User: The target is a DUF7674 domain-containing protein, possibly just one domain, and the binder is a nanobody.

Target: MLPDAKIPLLIAQQIPALSPGMEQTGPVTQTIRTFTAYTKQLINKGQLQEVKKCFSMAGVLYRNGSTLLKNAIEDVFLYSISPFLEAQQYIKESLPQSLKHLRNQHLKNTLC

Starting nanobody: QVQLQESGGGLVEAGGSLRLSCLGSGLDFSRMPMGWFRQAPGKEREFVASIDHDGEFTNYADSVKGRFTISRDNAKNTVYLQMSSLKPEDTAVYYCAGYRPRRRRVWGQGTQVTVSS

Co-folded model of the target and the binder:
């Protein structure tokens, strides 16, 4: 399990452009909000290789994170990007399998 | 509990313009990404446009890009679809959708748009 305190450093190492936004102290959910906003900018600009890096990072965080981090990936990251994948099949197909599965469940007519 | 109601549909000549509105009610409409979809007779519902919670990011289907503009006014709990250069192929029932965390999208009842030649 990845400790929440190390997540900003891990993101900054993989995505150096985020390094300034990762130096602020705060709850891991705020770290994920910053990461999500950056990912959305990349999607909007069509920077597909950088989007794939962000998606891969999100997959690692979801599989290996605390419950709080897993919830942030689902409720902040995936939730915020999902509407912007509707027109772009290539980007949608780049999601890691665990996140694809979650998105499909959210979009299906599943009663809860 | 979000509820959505579309309005502004109607009959319009090809090349014309129409503005659809989607009024939302719920605890925090301003935190919900929104979208427009459409369904022509005999076809599956298809994506038209989406907008994030604060309006900063938008996305469009290729078939409407450059002709349609999605926007929102969070003070009025309303999302808009401005349609220009309308074609007969745009004829459909247009649905507003709201995205919820971990749950299926919320849909409105739809509004008919008919584009005559």

Where is the site?

Reply: It spans the target's helical residues K40, N44, N71 to A87, H106 and L107, plus its tail, N109 to C112. Both chains are numbered sequentially, without antibody numbering. All structures and outcomes here are model predictions, so experiments could disagree.

User: Each design mutates the best so far, the reference, initially the starting nanobody. Is this binder improved by P33D, R102H and R104Y?

Reply: It appears not; predicted binding worsens greatly, with no reliable pose. In CDR3, R102 pairs with target E74 and D75, which a shorter, mostly neutral histidine probably cannot do. CDR1's P33 rests on target Y79 and P83, an awkward place for charge. R104 only grazes the target.

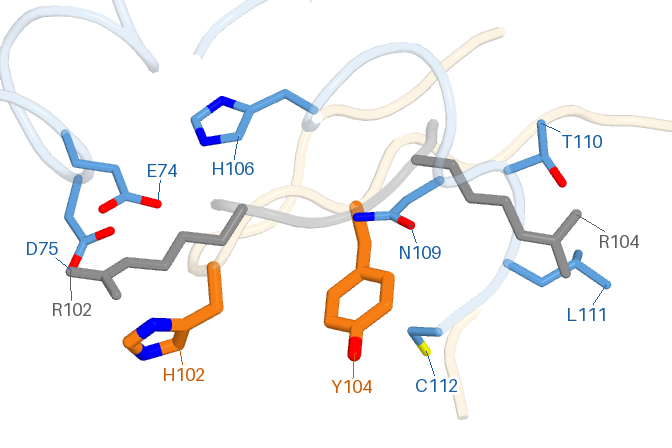
R102H and R104Y near target E74, D75 and H106, with old side chains gray, new ones orange and target residues blue. Each close-up shows one of several predicted models, with close polar atoms joined by dashes; the text counts only contacts that most of the models share.

User: Do M32R, F57I and R105Y improve recognition?

Reply: No, predicted recognition falls sharply, and placement is uncertain. The design gives up R105's salt bridge to target E86 and CDR2's F57 ring against target K40, Q41 and F84. M32 has little contact to lose.

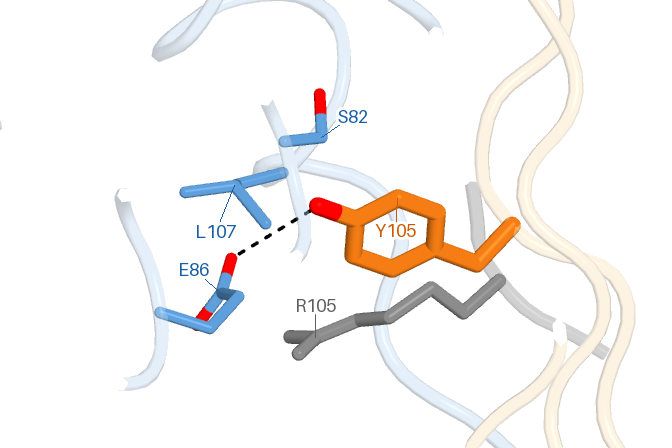
R105Y beside target S82, E86 and L107.

User: Assume S50R, R100N and R104K are introduced. Is binding predicted to drop?

Reply: Yes, steeply, leaving no trustworthy pose. S50 hydrogen-bonds to the backbone of target P83, where arginine may be too bulky. Both replaced arginines are peripheral.

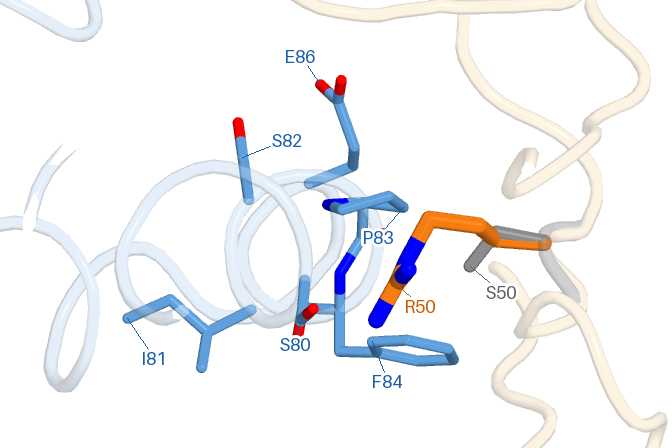
S50R laid onto the reference pose, near target S82, P83 and F84.

User: Up, down or flat: binding after F57D, T58N and P101F?

Reply: Far down in the prediction, without a dependable pose. F57's packing goes, the slightly involved T58 changes, and a flexible residue replaces the rigid proline on target Y79. Their effects cannot be separated.

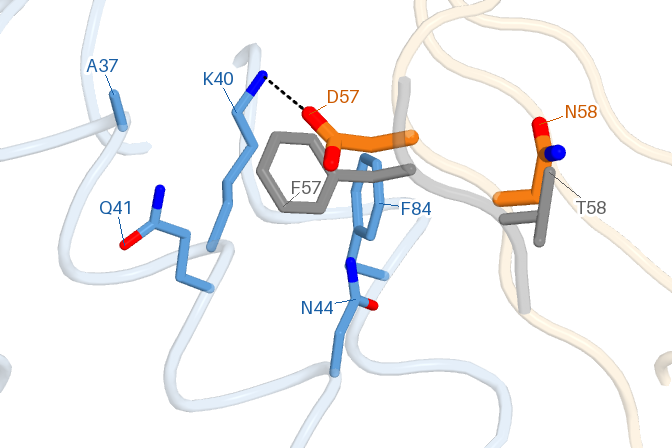
F57D and T58N near target K40, N44 and F84.

User: Would M32F, D52Y and R104S hurt the binder's grip?

Reply: Yes, it is expected to weaken greatly, and no convincing pose emerges. D52 forms a salt bridge with target K40 that tyrosine cannot keep, a plausible cause since the other positions hardly touch.

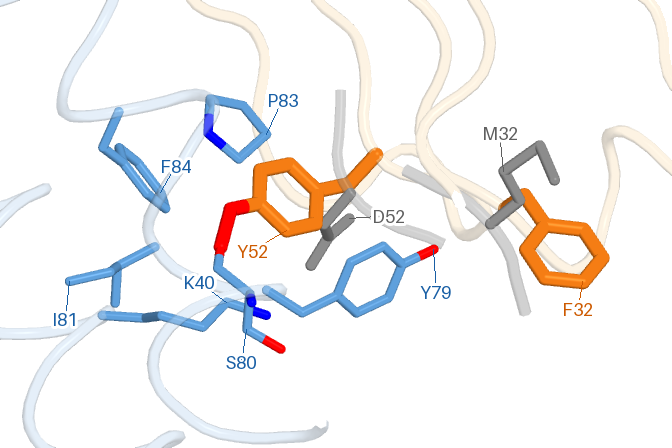
D52Y and M32F near target K40, Y79 and F84.

User: Is the binder improved by P33L?

Reply: It appears so, by a large predicted margin. Leucine keeps the packing on target Y79 and P83 and reaches S80. Unlike proline, it has a backbone NH, and its backbone now hydrogen-bonds to Y79. Binder R102 and R103 gain bonds to the target's tail, while S50 and N59 lose theirs to the target's backbone. This becomes the reference.

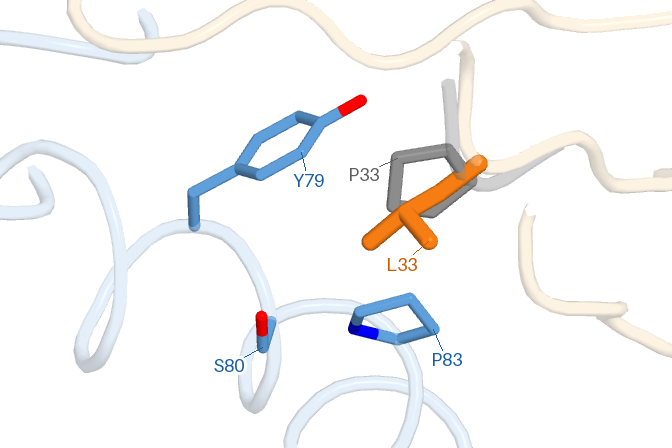
P33L against target Y79, S80 and P83.

User: Do S50T, F57Y and R100I improve recognition?

Reply: No, computed recognition is far worse, with no reliable pose. S50 lies on target P83 and F57 on K40, Q41 and F84, so even small additions might crowd them. R100 is marginal, and the cause stays unclear.

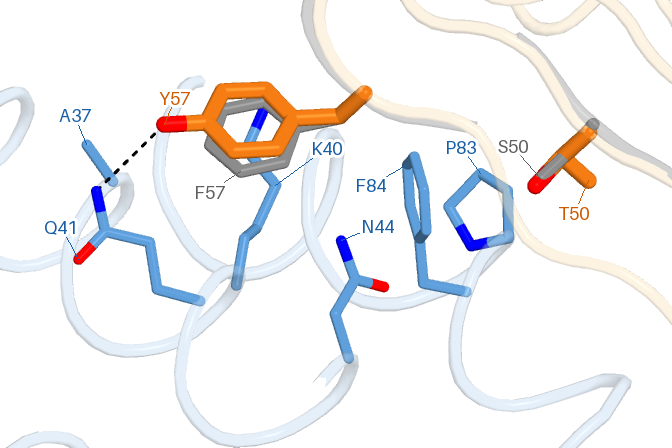
F57Y and S50T near target K40, P83 and F84.

User: Assume R103Y is introduced. Is binding predicted to drop?

Reply: Yes, sharply. Arginine hydrogen-bonds to the backbone of target L111 and C112, whereas tyrosine only packs along N109 to L111. The pose shifts, pulling binder F47 off target E86 and A87, and F57 off K40. In this setting, the new packing apparently fails to compensate.

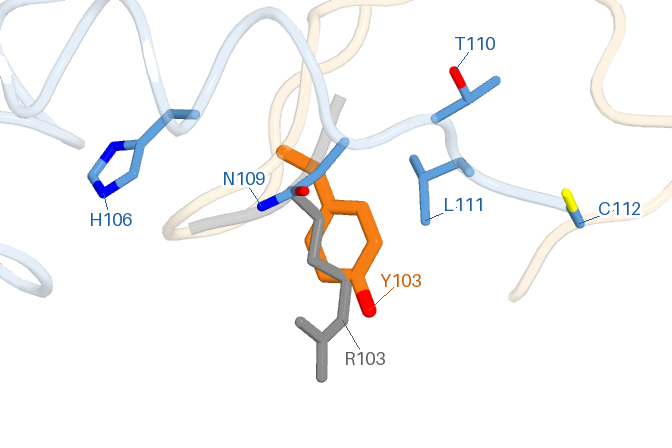
R103Y beside target N109 to C112.

User: Up, down or flat after F57D, Y99F and R100L?

Reply: Up, the prediction says, making this the reference. D57 trades ring packing for a salt bridge with target K40. F99 loses tyrosine's hydrogen bonds to target Y79 and E86 but packs on S82, P83 and E86, while L100 stays peripheral. Framework V2 gains target L111, and F37 gains P83 and A87. No mutation earns sole credit, though F57D's earlier poor showing evidently depended on context.

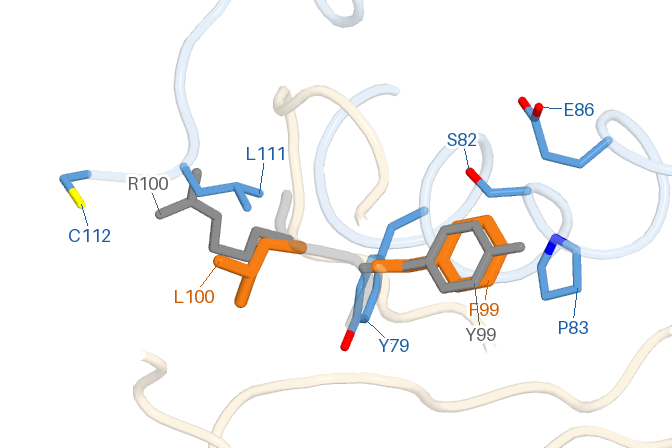
Y99F and R100L near target S82, P83, E86 and L111.

User: Would M32F, L100A and R103Y hurt the grip?

Reply: Yes, a large loss is predicted. Positions 32 and 100 remain marginal, but Y103 leaves the tail for the target's own R103 and H106. Binder R102 loses hydrogen bonds to target N71 and N109, and R104 its backbone bond to H106, suggesting a displaced CDR3.

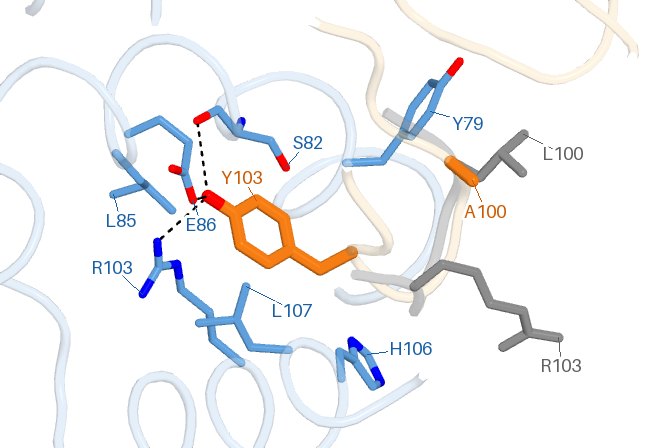
R103Y and L100A near target Y79, R103 and H106.

User: Is the binder improved by P101Q?

Reply: It appears not; predicted binding hardly changes. Glutamine keeps proline's contact with target Y79 and adds packing and a hydrogen bond at D75, perhaps offset by lost rigidity. The reference stays.

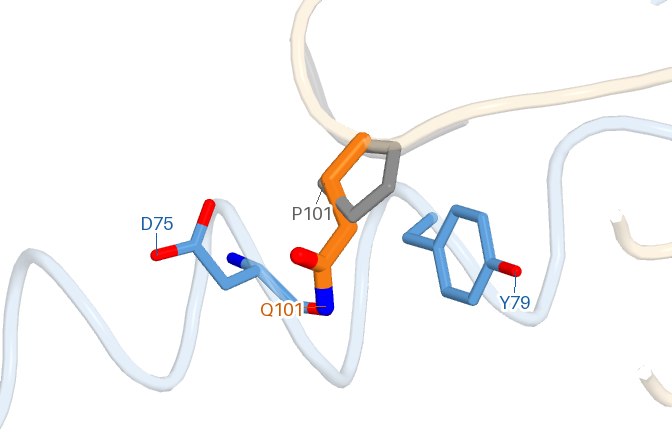
P101Q beside target D75 and Y79.

User: Do D57M, R104L and R105Y improve recognition?

Reply: No, modelled recognition worsens greatly, and the pose shifts. M57 packs on target K40 and F84 without a salt bridge, and Y105 keeps only a hydrogen bond to E86. R104, by now bonded to the backbone of target H106, K108 and N109, becomes a leucine that merely touches T110.

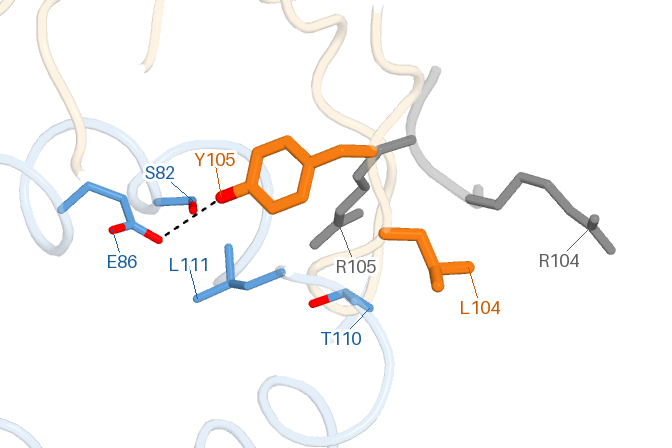
R104L and R105Y near target E86 and T110, with the old binder laid onto the new pose.

User: Assume P101E, R104L and V106S are introduced. Is binding predicted to drop?

Reply: Yes, heavily, with no credible pose. Leucine again cannot supply R104's side-chain hydrogen bonds, serine removes V106's greasy contact with target L111, and glutamate may be repelled by target D75.

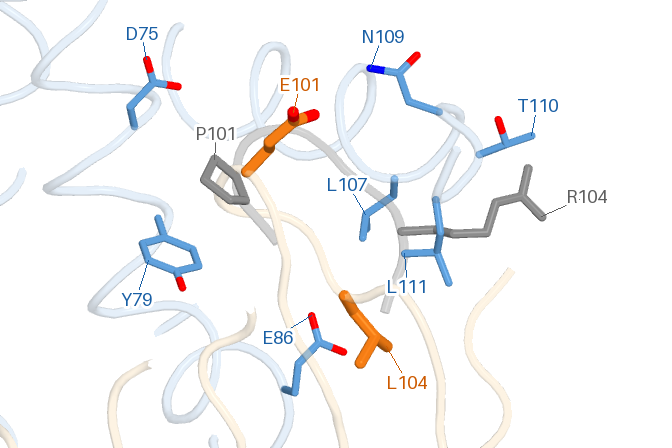
R104L and P101E laid onto the reference pose, near target D75, Y79 and N109.

User: Up, down or flat after N59I, R103Y and R105P?

Reply: Predicted up, giving a new reference. I59 extends asparagine's contact with target F84 to K40 and N44, and binder Y60's backbone bonds to N44. Y103 lies along target N109 to L111. P105 still touches target E86, losing the salt bridge but also a positive charge near target R103. These partners may be what lets Y103 fit now.

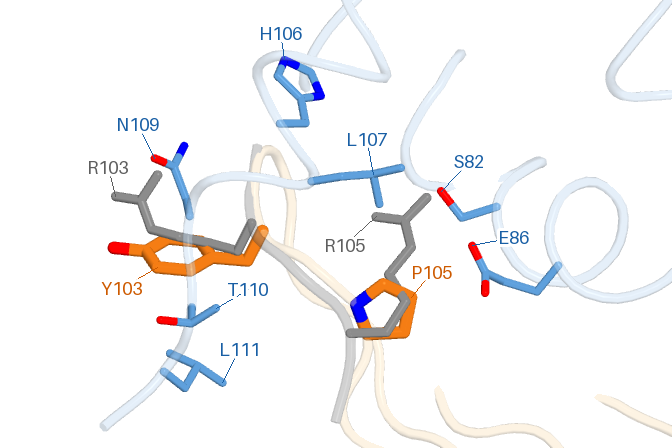
R103Y and R105P near target E86 and N109 to L111.

User: Would L100F hurt the grip?

Reply: No, predicted binding holds about steady. Either side chain packs on target L111, so the ring seems to add little. L100 stays.

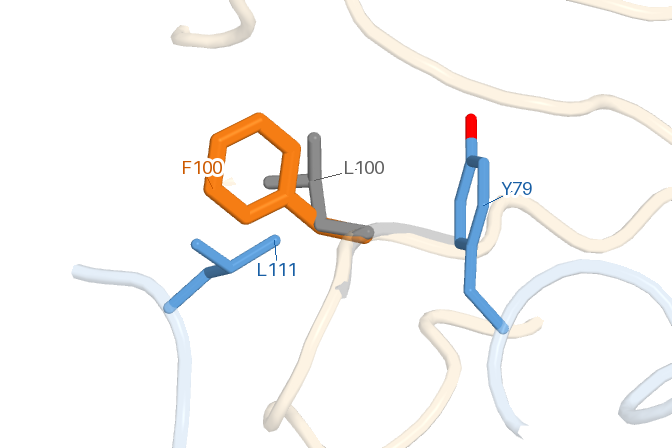
L100F near target Y79 and L111.

User: Is the binder improved by M32F, I59N and Y103R?

Reply: It appears not; predicted binding worsens. F32 gains packing on target L111, but N59 loses N44 and F84, R103 loses T110, and binder Y60's bond to N44 disappears. This suggests that I59, Y103 or both contribute to the reference.

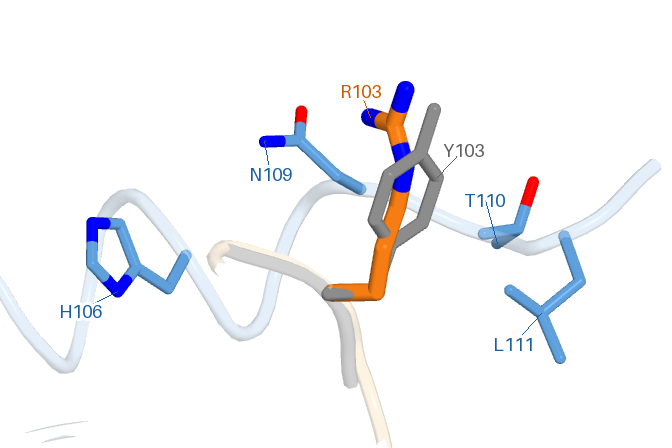
Y103R beside target N109, T110 and L111.

User: Do S50V, Y103N and P105H improve recognition?

Reply: No, it is predicted to be far worse. V50 packs on target P83 and H105 stays on E86, but N103 abandons the tail for target R103, H106 and L107. Binder D57 also loses its salt bridge with target K40, so both ends of the interface seem disturbed.

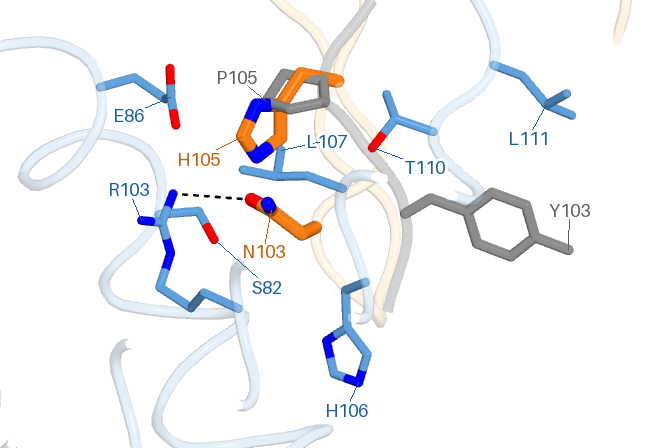
Y103N and P105H near target E86, R103 and H106.

User: Assume Y103F is introduced. Is binding predicted to drop?

Reply: No, it stays about level. Phenylalanine covers the same target residues, N109 to L111, so the hydroxyl looks dispensable. The reference stays.

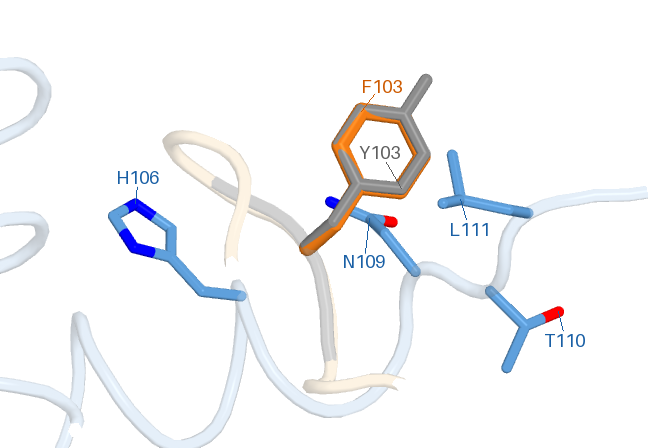
Y103F along target N109, T110 and L111.

User: Which design is best overall?

Reply: The one carrying P33L, F57D, N59I, Y99F, R100L, R103Y and R105P. It has a confidently modelled interface and is predicted to bind far better than the start.

Final nanobody: QVQLQESGGGLVEAGGSLRLSCLGSGLDFSRMLMGWFRQAPGKEREFVASIDHDGEDTIYADSVKGRFTISRDNAKNTVYLQMSSLKPEDTAVYYCAGFLPRYRPVWGQGTQVTVSS

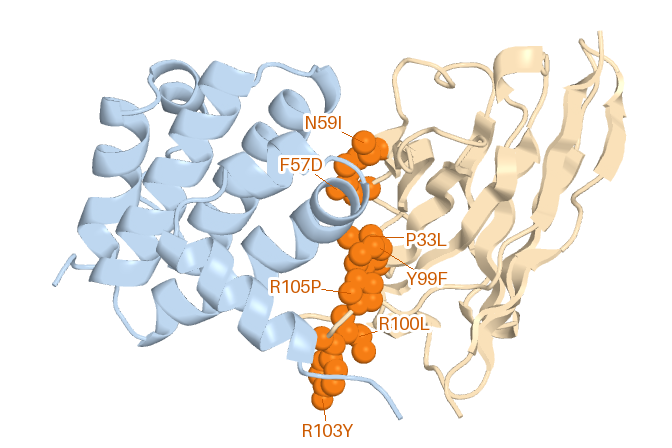
The final complex, with the target pale blue, the binder pale orange and mutated side chains as orange spheres.

User: What does this target want from a binder?

Reply: The predictions favor nonpolar cover over target Y79, P83 and F84, from binder L33, F37, F47, I59 and F99. Only P33L shows a gain in isolation. Complementary charges surround this patch: binder D57 meets target K40, R102 meets E74 and D75, and framework R45 meets E86.

Along the target's tail, they favor keeping R104 and placing an aromatic ring at binder position 103, though the ring succeeds only in designs with I59 and P105. Position 100 accepts leucine or phenylalanine, and 101 proline or glutamine.

They disfavor pulling CDR3 off the tail or losing the pairing with target K40. Designs that enlarge binder S50 or replace R102 or R104 all fare much worse, although each also carries other mutations.